The target is hydroxymyristoyl-ACP dehydratase from Pseudonocardiaceae.

Target sequence: MTAVEEGTRVFVDPADPVFAGHYPGFPILPGLFVVQHVHEAVRDRLPGMRVSAVRRAKFLSPVFPGDSLLIAADLTDDGDDGVLVSAVVSTDSGPVVEVKLRYSGSES

Starting minibinder sequence: ETLEERYIRIAVEFLRDIAEENGKKFTKKDFIKVLKKNKDSPLKSFFFLFVALYEKLTGKKADDEFDFDFFFGFQ

Predicted structure:
């Protein structure tokens, strides 16, 4: 399985100012920021393509300051020249977020 | 970059592309208007706002795409 060989690692910096506002007394990384990390992890493999749909976003547990994220993503063909990115984001405690993003060409 | 500024930047980047895919336009000003209308109420989560706008732009309920379980409300 090619997606697991390297993976993309992201450190969730406890000093990130986002945690003061999200949320006081219960700091967690916003879910959309995790989705952005998935997008960033794969976009170099998808030149000239843009996100056309969110096929899945499931938050299995919060992402906390100090977590190390491993993003494992599989890319498969998805009709009409689209590509489906299926990603699992994990910490040492196991999977925390599942994301599926569809990409399509915007500038062919 | 503040929480709000970063969220706006990221959300608009995704929603602009989604809007275009669906024959619509979406701008940073559109997102800021929605944030201001909700400033005096507890925001349930930024991701609920993202999903609501996604559904509006696509014209479809996203029941299968977004699992609204316990942790979704904190995102």
């Amino acid at each position: 399985m090619t997606a697991v060989e390297e993976g993309t690692r992201v450190f969730v910096d406890p000093a990130d100012p986002v945690f003061a506002g999200h949320y006081p007394g219960f700091p967690i990384l916003p879910g959309l920021f995790v989705v952005q990390h998935v997008h960033e992890a794969v976009r170099d493999r998808l030149p000239g393509m843009r996100v056309s749909a969110v096929r899945r976003a499931k938050f299995l547990s919060p992402v906390f300051p100090g977590d190390s994220l491993l993003i494992a993503a599989d890319l498969t063909d998805d009709g009409d020249d689209g590509v489906l990115v299926s990603a699992v984001v994990s910490t040492d405690s196991g999977p925390v977020v599942e994301v599926k993003l569809r990409y399509s060409g915007s500038e062919s | 970059e503040t929480l709000e500024e970063r969220y706006i930047r990221i959300a608009v980047e995704f929603l602009r592309d989604i809007a275009e895919e669906n024959g619509k336009k979406f701008t940073k000003k559109d997102f800021i208007k929605v944030l201001k209308k909700n400033k005096d109420s507890p925001l349930k989560s930024f991701f609920f706002l993202f999903v609501a706008l996604y559904e509006k732009l696509t014209g479809k309920k996203a029941d299968d795409e977004f699992d609204f379980d316990f942790f979704f409300g904190f995102q």

All structures here are computed, and every effect on binding is judged from those predictions rather than measured.

What does Phe47→His, in the binder's third helix, do to the starting design?

Predicted affinity falls sharply. Phe47 rests against the target's Leu32, Ala57 and Phe59, whereas histidine finds no lasting contact, and the binder's Tyr7 and Ile18 lose contacts too. A smaller, polar ring probably suits this hydrophobic patch poorly. The starting design remains the running best.

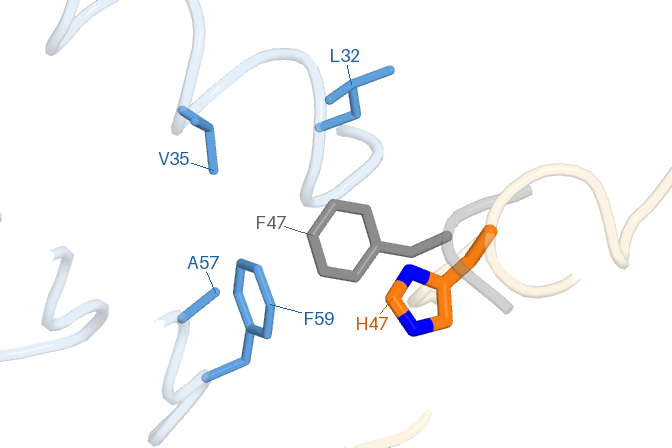
Phe47→His near target Leu32, Val35, Ala57 and Phe59, with the old side chain gray, the new one orange and target residues blue. Each close-up shows one of several predicted models, with close polar atoms joined by dashes; a bond that most other predictions lack is treated as absent in the text.

How does Asp17→Gln, in the first helix, fare?

It scores far below the running best. Asp17 forms a salt bridge with target Arg50. Glutamine still touches that arginine and adds a hydrogen bond to the backbone of target Val51, but this apparently cannot repay the lost charge pairing and the contacts that binder Ile18 gives up nearby.

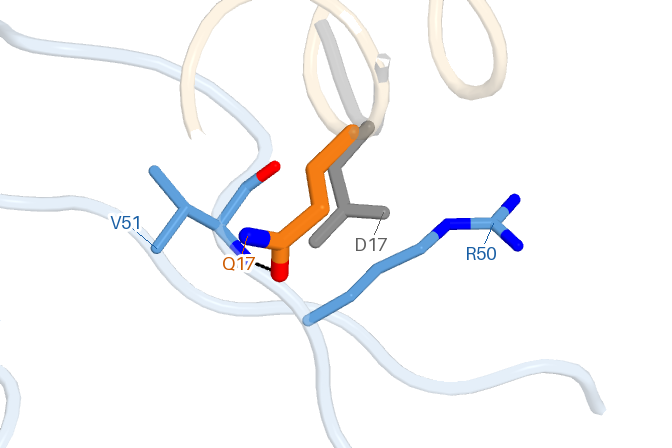
Asp17→Gln beside target Arg50 and Val51.

What follows from Glu20→Met/Tyr54→Met, in the first and third helices?

The design is a much poorer predicted binder and cannot be placed reliably on the target. Glu20 pairs with target Arg50, while Tyr54 lies against target Val54 and hydrogen-bonds to its backbone. Methionine offers neither the charge nor the hydroxyl, so either change could be responsible.

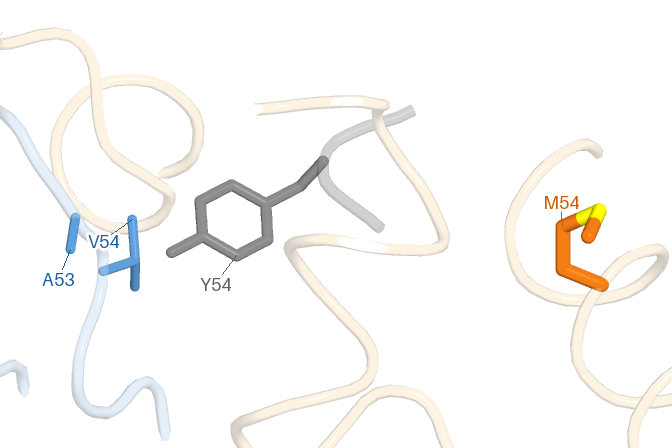
Tyr54→Met near target Ala53 and Val54, with the variant laid onto the earlier pose.

Where does Phe14→Lys/Phe47→Glu leave predicted affinity?

It drops steeply, and no dependable binding mode emerges. Phe14, in the first helix, nestles among target Leu32, Val35, Gln36, His39 and Val51, and Phe47 covers the neighbouring hydrophobic patch. Burying charges on these largely nonpolar surfaces is likely to be costly, though the two effects cannot be separated.

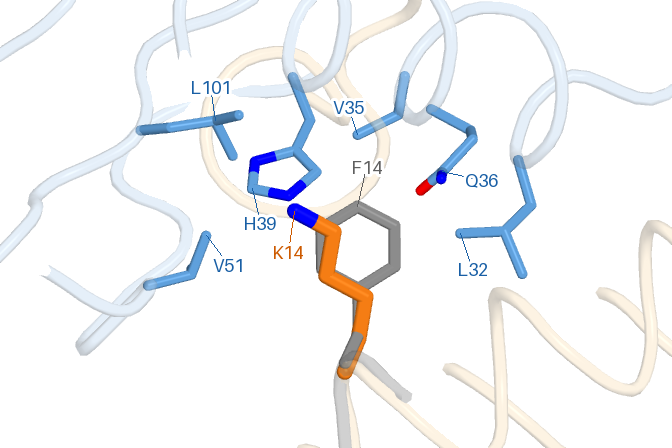
Phe14→Lys overlaid on the earlier pose, among target Leu32, Val35, Gln36, His39 and Val51.

What comes of Glu65→Val, in the loop before the binder's strand?

This change is predicted to improve binding, and the design becomes the running best. Glu65 leans on target Arg55; valine instead meets target Val54, keeps the backbone hydrogen bond with Ala57 and adds one from its own backbone to Arg56. Binder Asp67 gains a backbone bond with target Phe59, although Ile18 loses contacts. Valine favors extended conformations, so it may help the binder pair with the target's strand.

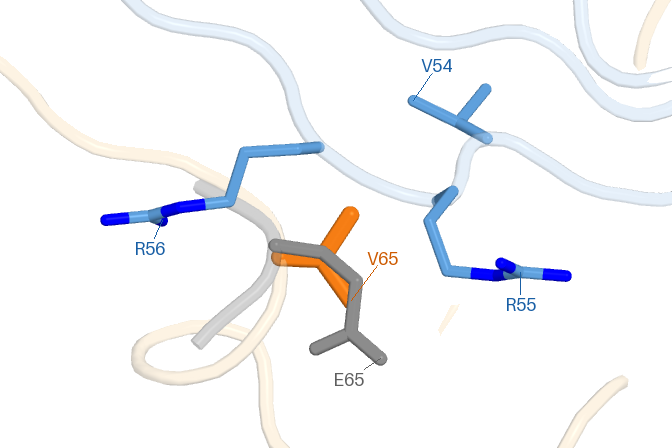
Glu65→Val alongside target Val54, Arg55 and Arg56.

With Val65 carried forward, what does Arg6→Lys/Phe14→Asp do?

The pair is predicted to be severely damaging, leaving the binder's position uncertain. Arg6, in the first helix, forms a salt bridge with target Asp16 and lies against Phe33. Lysine keeps the charge with a different reach, while aspartate puts a charge where the Phe14 ring sits. The latter looks harsher chemically, but neither change is isolated.

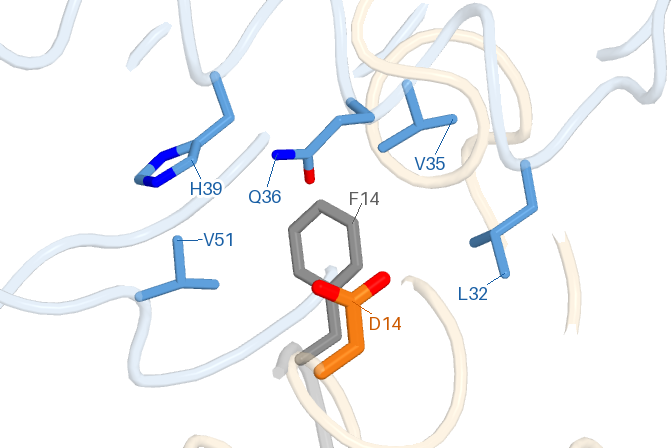
Phe14→Asp superimposed on the earlier pose, with target Leu32, Val35, Gln36, His39 and Val51.

How does Glu13→Arg/Phe71→His compare?

It scores about level with the running best and is not kept. Glu13, in the first helix, only grazes target Gln36, whereas arginine reaches target His39 and hydrogen-bonds to it. Binder Asp17 meanwhile loses its salt bridge to target Arg50, perhaps cancelling the gain. Neither residue at loop position 71 holds a steady contact.

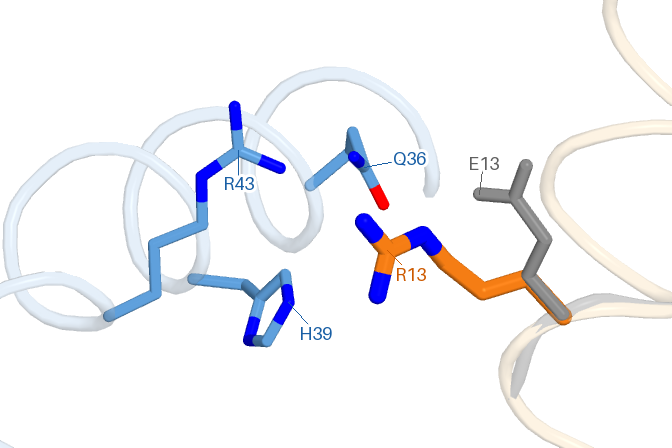
Glu13→Arg near target Gln36, His39 and Arg43.

What is the effect of Gln75→Leu, at the binder's C-terminus?

Predicted affinity falls. Leucine preserves the bond between the binder's backbone and target Gly31, and still touches target Phe59. It loses glutamine's packing against Gly31 and the side-chain hydrogen bond to that residue's backbone, which suggests that a polar tip is useful here.

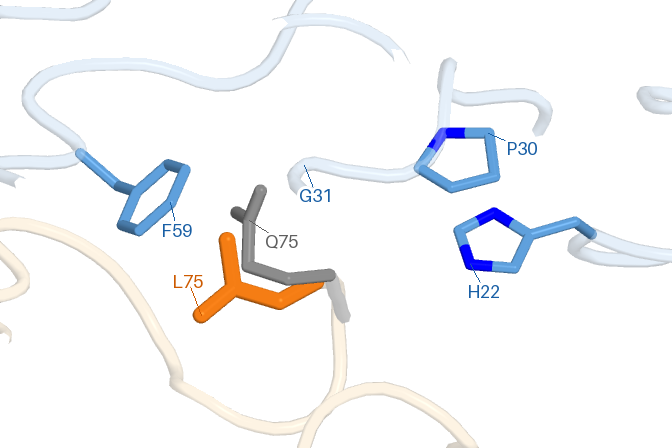
Gln75→Leu among target His22, Pro30, Gly31 and Phe59.

What happens with Arg6→Ile?

It is predicted to impair binding greatly, and no trustworthy pose is found. Isoleucine is short, branched and uncharged, so it cannot reproduce the salt bridge with target Asp16. As the only change, it points to Arg6 as an anchor for the first helix.

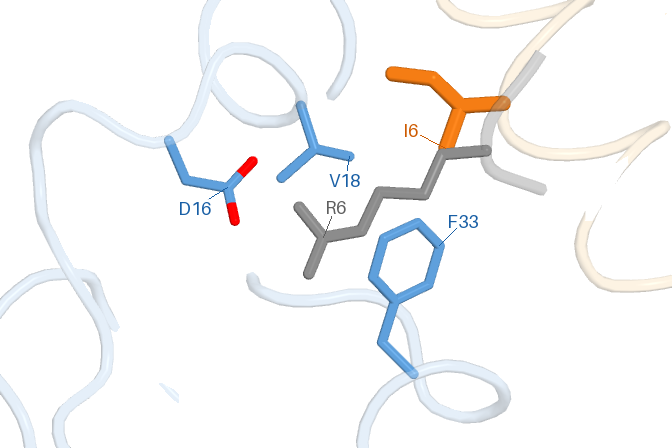
Arg6→Ile near target Asp16, Val18 and Phe33.

How does the design respond to Leu3→Tyr, near the start of the first helix?

The change is predicted to be tolerated, with no clear gain, so the running best stands. Tyrosine keeps leucine's contacts with target Val18, Gly21 and His22 and extends to Pro30. An added contact does not by itself make a better predicted binder.

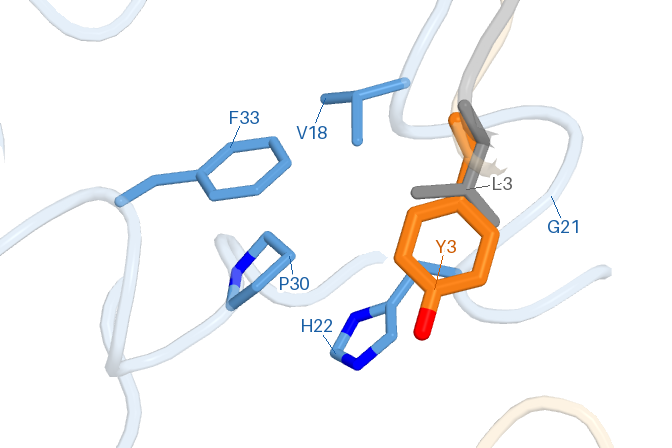
Leu3→Tyr beside target Val18, Gly21, His22 and Pro30.

Where does Arg6→His/Val65→Ile stand?

It scores far below the running best, without a convincing placement on the target. Histidine is shorter than arginine and mostly neutral, making it an unlikely partner for target Asp16. Isoleucine adds just one carbon to the valine facing target Val54. Position 6 is the likelier cause, given Arg6→Ile, but a cost at position 65 is not excluded.

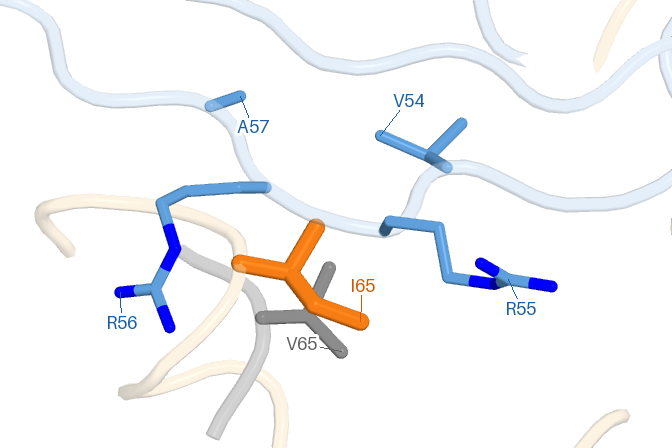
Val65→Ile next to target Val54, Arg55, Arg56 and Ala57.

What does Tyr54→Ile do in the third helix?

Predicted affinity falls a long way. Isoleucine still touches target Val54 but has no hydroxyl to bond to its backbone. The binder shifts: its Ile18 and Asn22 gain contacts around target Ser52, while Asp17 leaves target Arg50 and Val65 loses both target Val54 and the backbone bond with Ala57. Tyrosine's length and hydrogen bond seem to hold the binder in register.

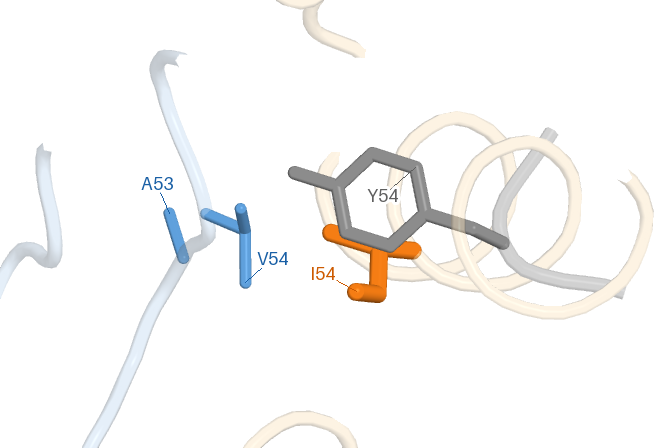
Tyr54→Ile facing target Ala53 and Val54.

What is the result of Leu3→Phe/Phe70→Pro?

This design is a better predicted binder and becomes the running best, carrying both changes forward with Val65. Phenylalanine retains target Val18, Gly21 and His22 and adds Pro30. Loop position 70 has no persistent target contact before or after, though proline may stiffen the loop. Since tyrosine at position 3 makes the same contacts without benefit, the gain could come from proline, from a ring lacking the hydroxyl, or from both.

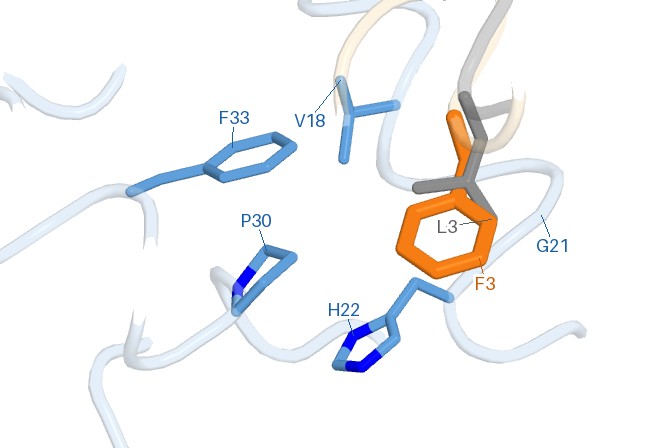
Leu3→Phe with target Val18, Gly21, His22 and Pro30.

How does Phe14→Ile/Phe74→Tyr affect predicted binding?

The pair is predicted to impair it. Of the target pocket that Phe14 fills, isoleucine reaches only Leu32. In the binder's tail, Tyr74 leaves target Phe59 for Tyr23 and Ile28, and its backbone bonds to target His22. The underfilled pocket is a plausible cause, although the rearranged tail may contribute.

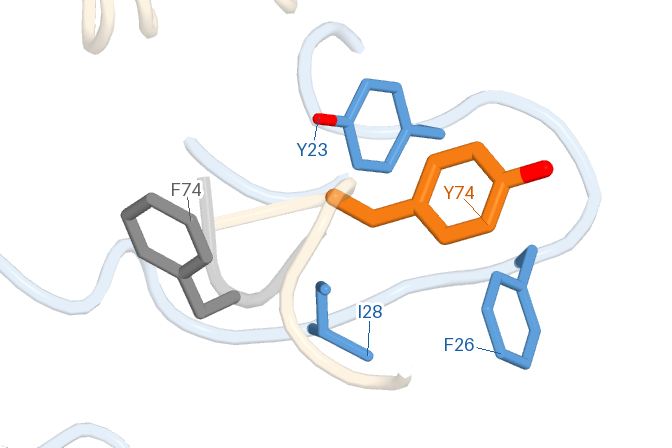
Phe74→Tyr near target Tyr23, Phe26 and Ile28, with the old binder laid onto the new pose.

What about Tyr7→His/Ile18→Phe, both in the first helix?

The result is a far poorer predicted binder. Tyr7 spans target Pro30, Leu32 and Phe33; histidine lets go of Leu32, and binder Phe3 loses target Pro30. Phe18 settles along target Val51 to Val54, which Ile18 merely brushes. Either this new packing fails to offset the losses around position 7, or the bulkier residue carries its own cost.

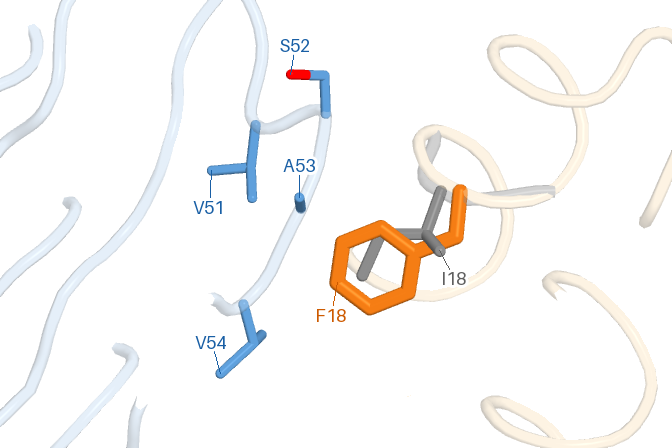
Ile18→Phe along target Val51, Ser52, Ala53 and Val54.

How does Asp64→Glu, in the loop before the strand, turn out?

Predicted affinity is essentially unchanged, and Asp64 stays. Aspartate only skims target Arg55 and Arg56, while glutamate makes a backbone hydrogen bond to Arg56. Keeping the same charge at the edge of the interface probably alters little.

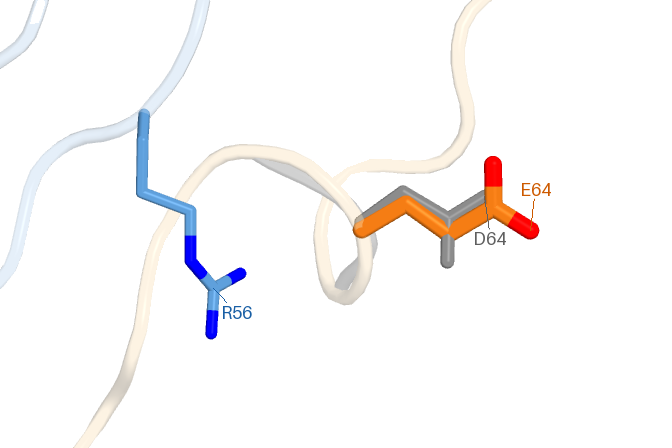
Asp64→Glu beside target Arg56.

What do the first-helix changes Arg6→Val/Ile10→Leu bring?

They are predicted to be strongly damaging. Valine keeps target Phe33 but loses Val18 and the Asp16 salt bridge. Leucine at position 10 keeps target Phe33 and Gln36 but loses Leu32, and binder Phe14 slips off target His39. Both changes may loosen the helix's hold.

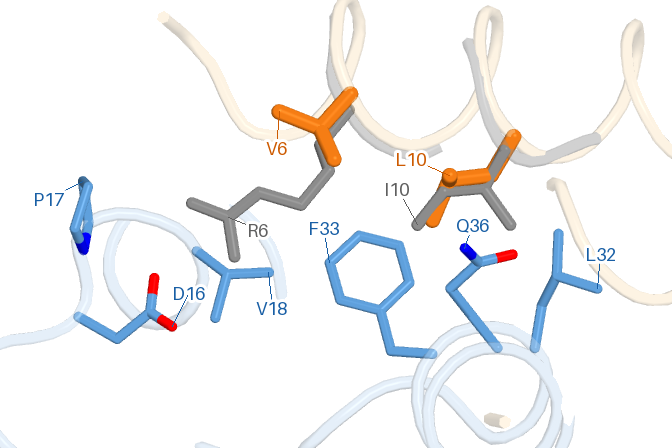
Arg6→Val/Ile10→Leu with target Asp16, Val18, Leu32, Phe33 and Gln36.

How does Arg6→Leu perform?

It scores below the running best. Leucine stays against target Phe33 but gives up Asp16 and Val18, and new contacts from binder Phe72 and Phe74 apparently do not compensate. The penalty is milder than for isoleucine, possibly because leucine suits a helix better, although the two changes are made in different backgrounds.

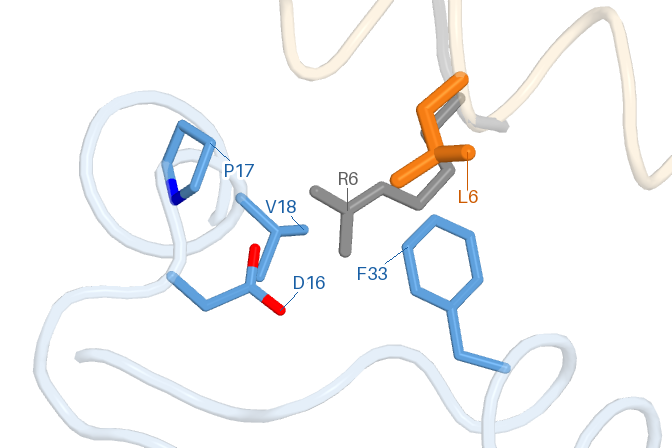
Arg6→Leu near target Asp16, Pro17, Val18 and Phe33.

What does Phe3→Tyr/Val65→Trp give?

It gives a poorer predicted binder. Tyr3 touches the same target residues as Phe3. Tryptophan spreads over target Val54, Arg55 and Ala57, and binder Ile18 regains contacts, but the binder's strand loosens: Phe66 loses target Val54, and both the Asp67 backbone bond and the Phe68 contact with target Phe59 disappear. Bulk at position 65 may disturb the strand pairing, though the hydroxyl at position 3 could also matter.

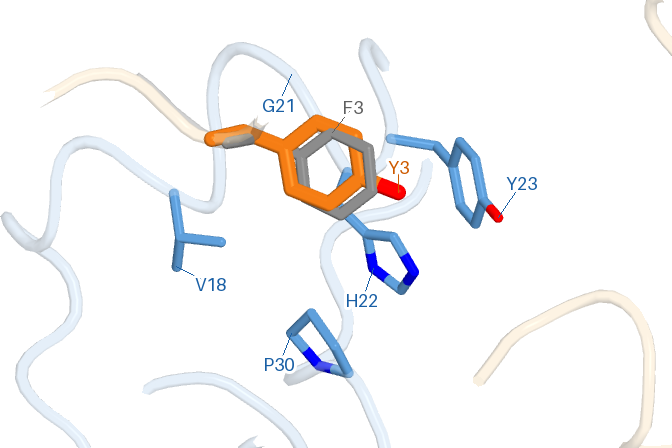
Phe3→Tyr among target Val18, Gly21, His22, Tyr23 and Pro30.

The best design overall carries Leu3→Phe/Glu65→Val/Phe70→Pro. It is a far better predicted binder than the start, and its interface is modelled with confidence.

Final sequence: ETFEERYIRIAVEFLRDIAEENGKKFTKKDFIKVLKKNKDSPLKSFFFLFVALYEKLTGKKADDVFDFDPFFGFQ

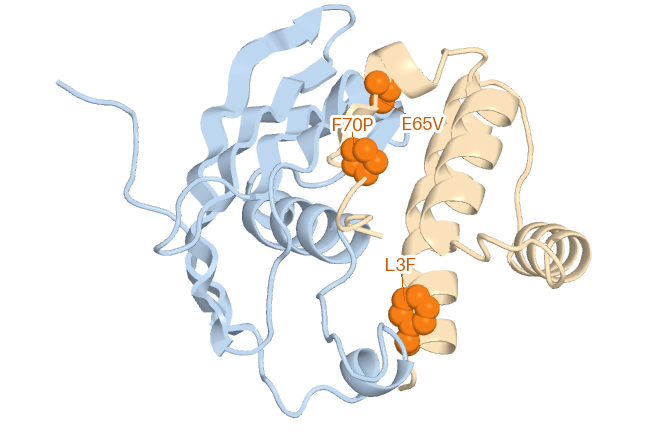
The whole final complex, with the target pale blue, the binder pale orange and side chains that differ from the start as orange spheres.

Against this target, the predictions favor a helix that lays hydrophobic side chains over the surface around target Pro30, Leu32 and Phe33. In the binder these are Phe3, Tyr7, Ile10 and Phe14, though the evidence for each comes mostly from paired changes. Charged partners flank them: arginine at position 6 for target Asp16, and acidic residues at 17 and probably 20 for target Arg50. The third helix does best with phenylalanine at 47, against target Phe59, and tyrosine at 54, bonded to the backbone of target Val54.

They also favor a compact, strand-forming valine at binder position 65, with backbone pairing to target Ala57 and Phe59, and a polar glutamine at 75. Proline at 70 may help. They disfavor replacing Arg6, putting polar or charged groups on the hydrophobic patches, and gaining side-chain contacts at the expense of a salt bridge or the strand's hydrogen bonds.